# Editing a minibinder against a Bacillaceae DUF1828 protein

The surface covered by this binder consisted of helices and neighbouring loops on a DUF1828 domain-containing protein from Bacillaceae. Leucine, isoleucine and tyrosine side chains lay there among acidic and small polar residues. The 78-residue minibinder faced them with its first two helices.

Target sequence: MSHDICGFNKAGNEICHIRFTMGDSNALIVYELFNASDYYAGVSGNGHSKEVSLPEAEKAMTGLNQLHRDNEPHDPNNEYLVYLRRELDNFFMSCLDTAQKEGSVRVSFA

Starting binder sequence: SEDMSAAGFMRRILIFALRVVRDAQELRRRGEMSDETVDATLSVLKDFFSKMQNSGNPDSRRVAAELLPDYEAVVAAN

Modelled complex:
Amino acid sequence: MSHDICGFNKAGNEICHIRFTMGDSNALIVYELFNASDYYAGVSGNGHSKEVSLPEAEKAMTGLNQLHRDNEPHDPNNEYLVYLRRELDNFFMSCLDTAQKEGSVRVSFA
Amino acid sequence: SEDMSAAGFMRRILIFALRVVRDAQELRRRGEMSDETVDATLSVLKDFFSKMQNSGNPDSRRVAAELLPDYEAVVAAN
């Protein structure tokens, strides 16, 4: 089973997604950055979606960049951490791009 | 202001994870959640706490030390 968090535009098209193993604590980063703790159900999301406004998406991207700066890899051979940083960047940038074009992005937590 | 320290962010996540486990443990006590689900939820907390304890960032280690008693109480209650 997987823990999927997906972004959607106003037309209903999926514009990004990030996948975690159920129980992966790294998923909590996404919930906190979007102020979406109410959508978390313990090992996965609760199946509902949140409308994320442009200011919220901007704040989330700022927070992610701060996390990257403060947690610079101490082991550059840790392939999972390199992969995770890239996946988070792609996901939040895609959400931000959509919110910049449309005013918001809808994010589902499954 | 938009000043978001990584340690402050991680503190909020740890508090969030602690609340989730405590709620899951209460649901199990009521017969409303399986042992397997509670154990999986607790594993998320343990994984995150370990990352903070072993972080190269001293502020993250300080937050983990601050919340260690709360963490130990949740683990002991399981």
């Amino acid at each position: 089973m997987s823990h999927d968090i997906c972004g959607f535009n106003k037309a209903g098209n999926e514009i990004c997604h990030i996948r975690f193993t159920m129980g992966d604590s790294n998923a909590l980063i996404v919930y906190e950055l979007f102020n979406a703790s109410d959508y978390y159900a313990g090992v996965s999301g609760n199946g509902h979606s949140k409308e994320v406004s442009l200011p919220e998406a901007e704040k989330a991207m700022t927070g992610l960049n701060q996390l990257h700066r403060d947690n610079e890899p101490h082991d550059p051979n840790n392939e999972y951490l390199v992969y995770l940083r890239r996946e988070l960047d792609n996901f939040f940038m895609s959400c931000l791009d959509t919110a910049q074009k449309e005013g918001s992005v809808r994010v589902s937590f499954a | 202001s938009e000043d978001m320290s990584a340690a402050g962010f991680m503190r909020r996540i740890l508090i969030f994870a602690l609340r989730v486990v405590r709620d899951a443990q209460e649901l199990r006590r009521r017969g409303e959640m399986s042992d397997e689900t509670v154990d999986a939820t607790l594993s998320v907390l343990k994984d995150f706490f370990s990352k903070m304890q072993n972080s190269g960032n001293p502020d993250s280690r300080r937050v983990a030390a601050e919340l260690l008693p709360d963490y130990e109480a949740v683990v002991a209650a399981n």

All structures and binding effects described here were computed, not measured. Each variant was made from the current lead, the best design up to that point, and compared with it. Residues belong to the binder unless assigned to the target.

Variant 1. If G56S went ahead, the starting design was predicted to be roughly matched as a binder. This loop position only grazed target H74, as glycine or as serine, so the added hydroxyl apparently offered little. The starting design remained the current lead.

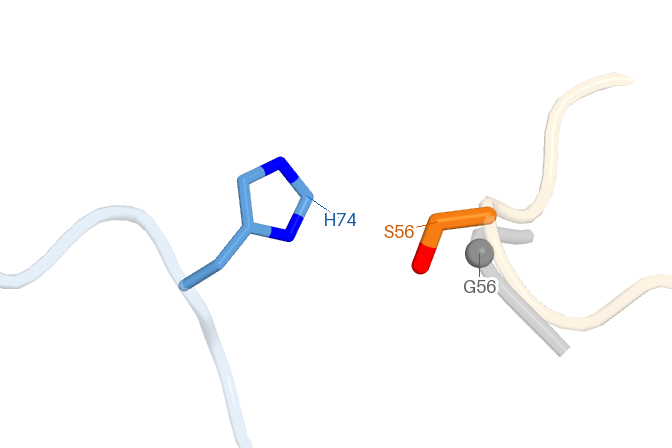
G56S beside target H74, with the old side chain in gray, the new one in orange and target residues in blue. Here and below, any dashes link polar atoms that lie close in one sampled model; the text follows the consensus of the predictions, so the two can differ.

Variant 2. In the F9I variant, the binder's modelled hold on the target was far stronger. On helix 1, F9 had rested against target I29, E32, L33 and L67. Isoleucine kept target L33 and L67 and added G63, while R12 gained packing against target E32 and M4 against target T62. The smaller, branched side chain probably fitted this hydrophobic patch better and let its neighbours settle. F9I was carried forward.

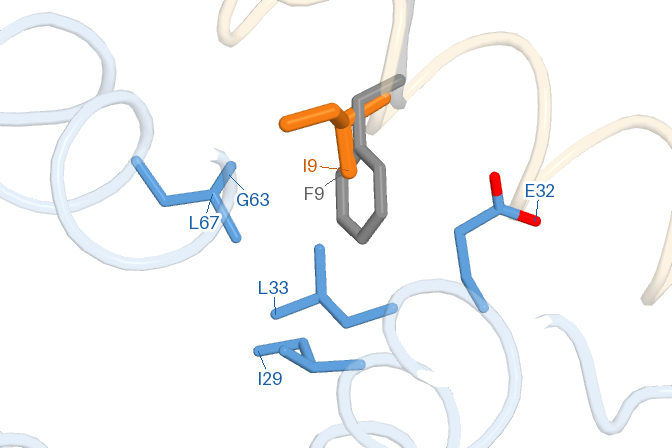
F9I among target I29, E32, L33, G63 and L67.

Variant 3. With R12L, the predicted association deteriorated sharply. R12, on helix 1, had lain against target E32 and formed a salt bridge with it. The variant could not be placed reliably on the target, so its contacts were unknown. Leucine cannot pair with a carboxylate, which made the missing charge a likely cause. R12 stayed.

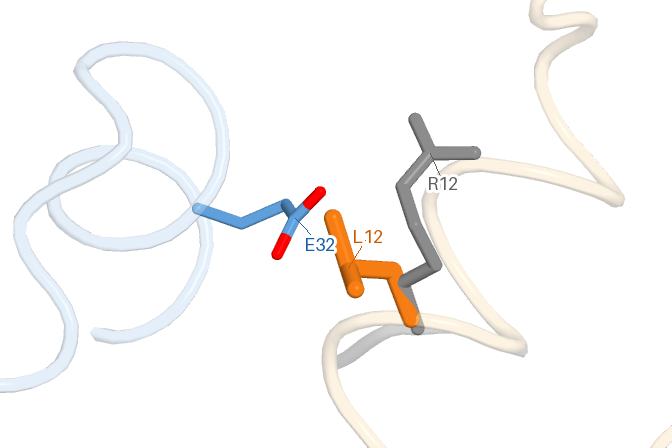
R12L near target E32, with the variant laid onto the earlier design's pose.

Variant 4. F48L was expected to strengthen the complex. On helix 2, leucine preserved the packing against target S25 and added a backbone hydrogen bond to it, although F16 lost contact with target Y31. A less bulky side chain may have let the helix sit more comfortably over the small serine. F48L joined the current lead.

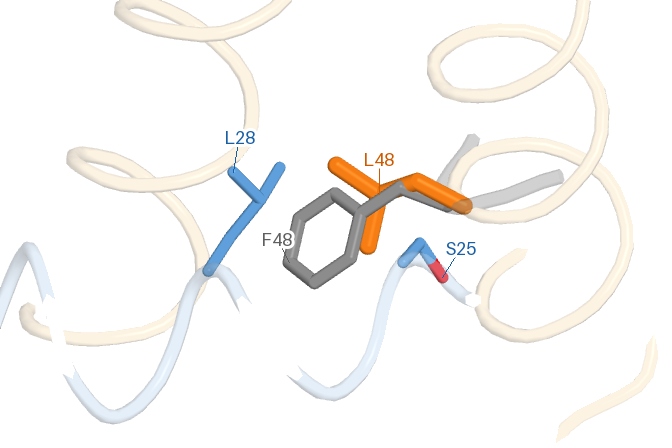
F48L beside target S25 and L28.

Variant 5. The V44A variant's computed grip was far looser than before. Valine had fitted against target G23 and S25, which alanine scarcely reached. One turn along helix 2, D47 also lost its hydrogen bonds to target S25 and moved away from target D24. Valine's bulk thus appeared to support the polar contacts beside it, and the edit was dropped.

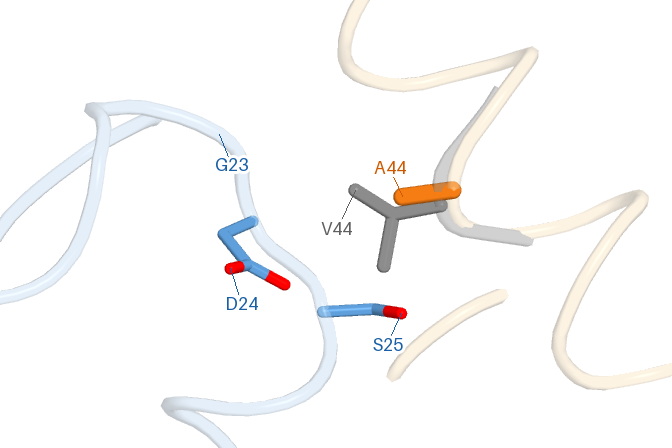
V44A near target G23, D24 and S25, with the old binder laid onto the new pose.

Variant 6. If L48Y went ahead, the current lead was predicted to remain much the better binder. Tyrosine traded leucine's contacts with target S25 for a hydrogen bond to target N26, and the binder shifted. New contacts formed elsewhere, but I13, T41 and V44 parted from target L28, G42 and G23, respectively. Together with the phenylalanine result, this suggested that an aromatic ring fitted poorly here. L48 was kept.

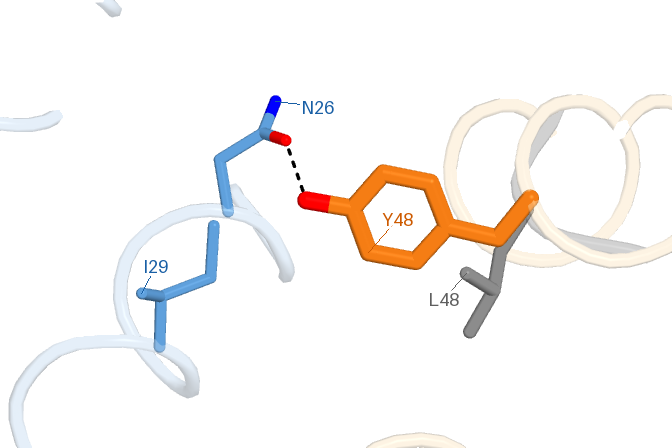
L48Y near target N26 and I29, with the old binder laid onto the new pose.

Variant 7. In the M4L variant, the predicted hold was essentially unchanged. Methionine, in the loop before helix 1, had leaned on target K59, whereas leucine only brushed target K59 and Q66. That packing seemed to matter little, and the edit was not adopted.

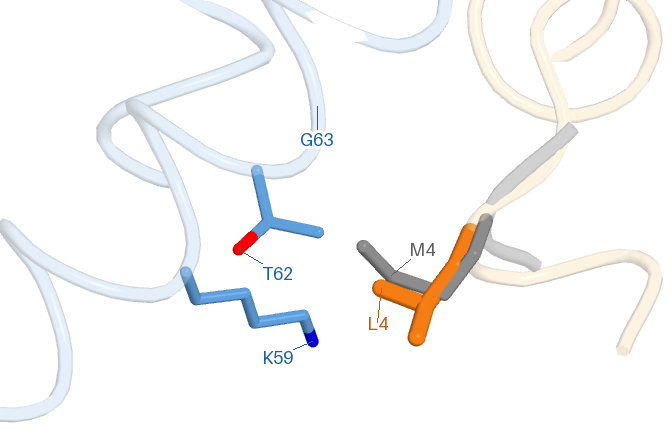
M4L beside target K59, T62 and G63.

Variant 8. With D3T, the modelled association seemed to hold steady. Neither residue made lasting contact with the target from this loop, which probably explained why removing the charge had so little effect. D3 remained.

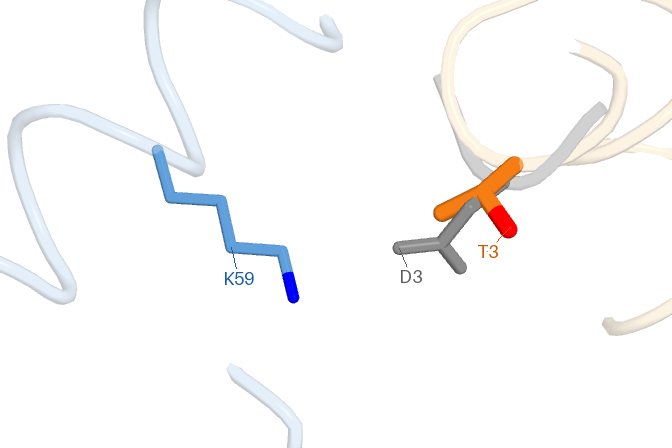
D3T shown with target K59.

Variant 9. A6S was expected to leave the complex about as stable as before. Serine retained alanine's packing against target L67 and D70 at the start of helix 1 and added a hydrogen bond to that aspartate. Such a bond may only repay the cost of taking both groups away from water. The current lead kept alanine.

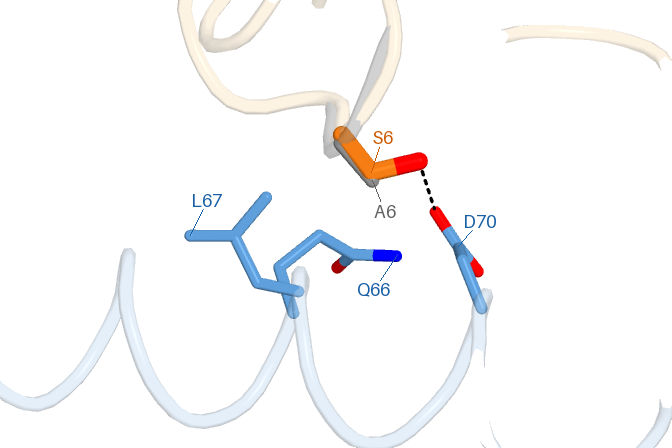
A6S beside target Q66, L67 and D70.

Variant 10. The T41R/S43A/S60V variant's predicted grip was tighter than before. On helix 2, R41 kept threonine's contact with target G42 and added a hydrogen bond to the backbone of target A41. Elsewhere, E2 gained a salt bridge with target K59. Binder positions 43 and 60, on helices 2 and 3, had no persistent target contact before or after. Arginine's reach was a plausible contributor, but alanine also favors helices, and no variant separated the edits. All three were carried forward.

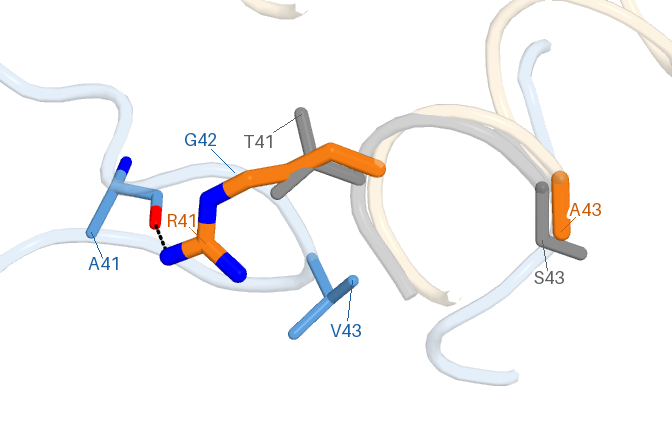
T41R/S43A near target A41, G42 and V43.

Variant 11. If K51Q went ahead, the current lead was expected to be about equalled. In that design, K51 on helix 2 formed a salt bridge with target D24. Glutamine instead made a hydrogen bond to target S25, so one polar contact may have compensated for the other. K51 stayed.

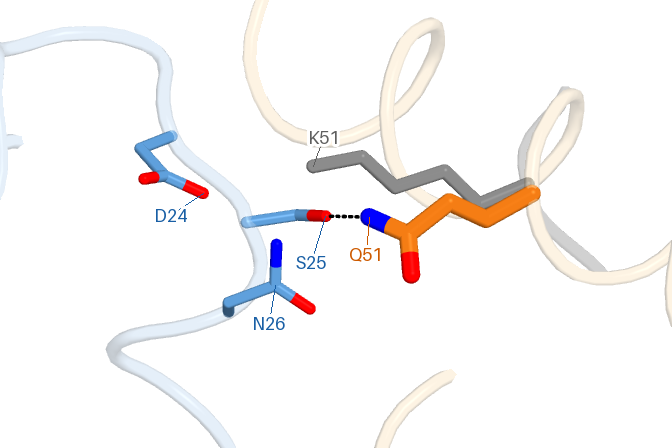
K51Q beside target D24, S25 and N26.

Variant 12. In the A6S variant, now built on the newer lead, the computed hold was again about the same. Serine still sat against target L67 and D70, but this time its hydrogen bond went to the backbone of target Q66. Neither partner seemed to give it an advantage over alanine, which was retained.

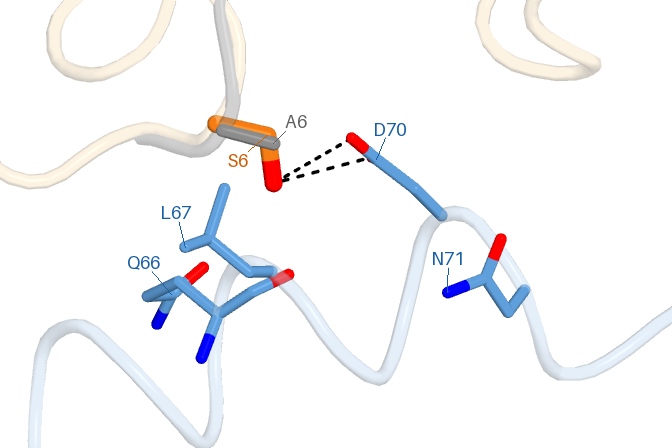
A6S among target Q66, L67, D70 and N71.

Variant 13. With E2P, the predicted association stayed much as it was. In the opening loop, E2 had paired with target K59 while lying near the like charge of target E32. Proline made no lasting contact, and M4 gained packing against target T62. Losing an attraction and a repulsion together may have balanced out. The edit was set aside.

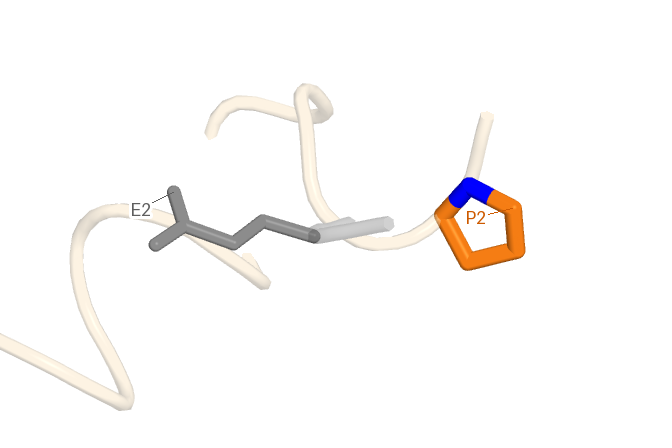
E2P with the old binder laid onto the new pose and no target residue close enough to draw.

Variant 14. S5N/I13A/K51H was expected to weaken the complex greatly. On helix 1, I13 had covered target L28, I29 and E32, but alanine reached only the last. H51 gave up the salt bridge with target D24, and position 5 merely skimmed the surface either way. The contacts of E2 with target K59 and M10 with target L67 also disappeared. Since K51Q had been tolerated, lost hydrophobic packing at position 13 was the likeliest cause, though it was not isolated. None of the edits was kept.

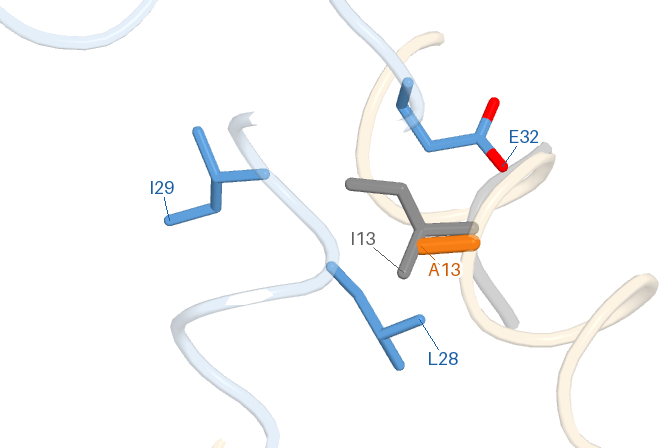
I13A beside target L28, I29 and E32.

Variant 15. The A6R/R12D/V44F variant's modelled grip was far looser, and no dependable bound arrangement emerged. Aspartate at position 12 would have replaced the salt bridge to target E32 with a like charge. Phenylalanine might have crowded target G23 and S25, and arginine might not have fitted where alanine met target L67 and D70. These possibilities could not be separated, and the variant was discarded.

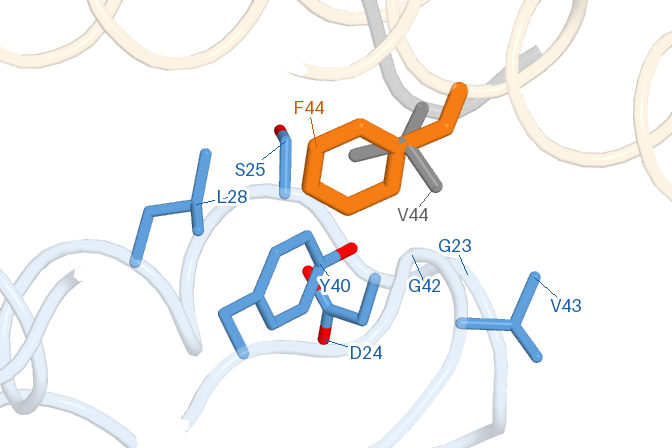
V44F among target G23, D24, S25, L28, Y40, G42 and V43.

Variant 16. If F16P went ahead, the current lead was predicted to stay the better binder. The ring had spanned target L28, S37 and Y40, while proline touched only S37. Along helix 1, A6 and M10 lost target L67 and I9 lost target L33, although R41 and K51 gained contacts from helix 2. Proline lacks a backbone amide hydrogen and may have distorted the helix as well as covering less surface. F16 was retained.

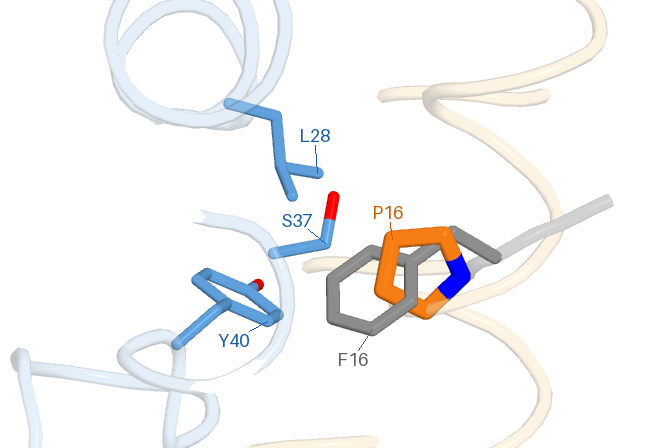
F16P beside target L28, S37 and Y40.

Variant 17. In the E2H/F16Q/N57D variant, the predicted hold was weaker. Glutamine met target S37 and bonded to its backbone but lost target L28 and Y40. The loop residue D57 put a negative charge beside target D70, and H2 lost the salt bridge to target K59. Given the neutral E2P result, the missing ring or the new repulsion seemed more likely to blame. The edits were dropped.

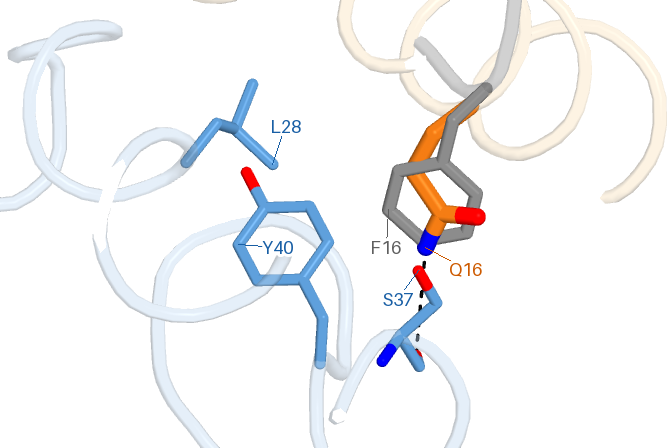
F16Q beside target L28, S37 and Y40.

Variant 18. With V44L, the computed association deteriorated. Leucine kept valine's contacts with target G23 and S25 and even added target L28, so the contacts alone did not explain the result. Because alanine had also fared poorly, the site appeared to prefer valine's intermediate size or its shape. V44 stayed.

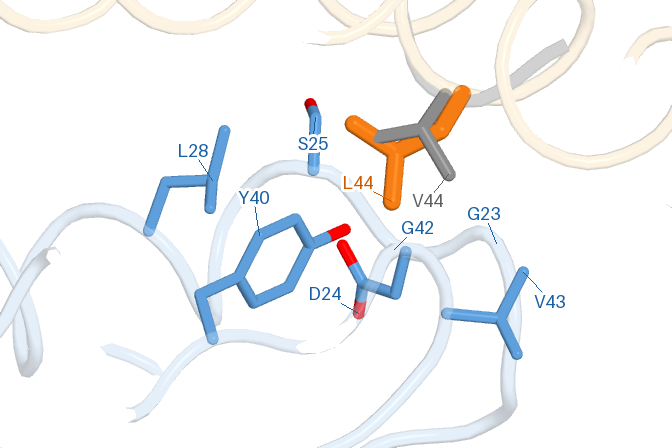
V44L among target G23, D24, S25, L28, Y40, G42 and V43.

The best design overall was variant 10, carrying F9I/T41R/S43A/F48L/S60V. It was predicted to bind far better than the start, and its interface was modelled with confidence.

Final binder sequence: SEDMSAAGIMRRILIFALRVVRDAQELRRRGEMSDETVDARLAVLKDLFSKMQNSGNPDVRRVAAELLPDYEAVVAAN

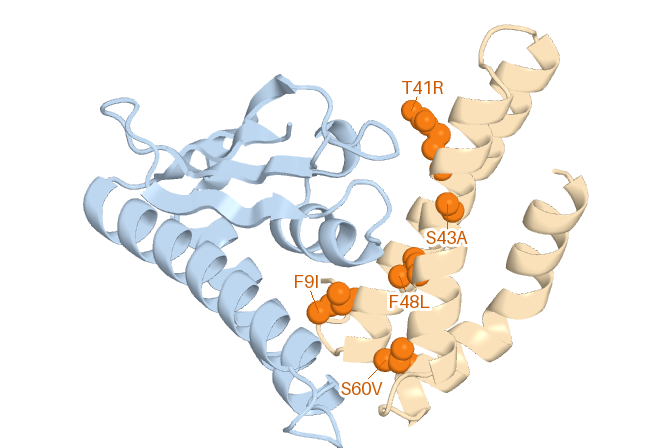
The final complex, with the target in pale blue, the binder in pale orange and side chains that differ from the start as orange spheres.

On helix 1, the predictions favored isoleucine over phenylalanine at position 9, against target L33 and L67, and arginine at 12 to pair with target E32. Less directly, they supported isoleucine at 13 over target L28 and I29, and phenylalanine at 16 reaching target Y40. On helix 2, they favored valine at 44 and leucine at 48 around target S25, with D47 hydrogen bonding alongside. Arginine at 41 was favored only as part of a set with A43 and V60.

Positions 2, 3, 4, 6, 51 and 56 each tolerated the single edits tried, without clear gain. The predictions argued against removing the positive charge at 12, placing proline at 16, shrinking or enlarging the valine at 44, and putting an aromatic ring at 48.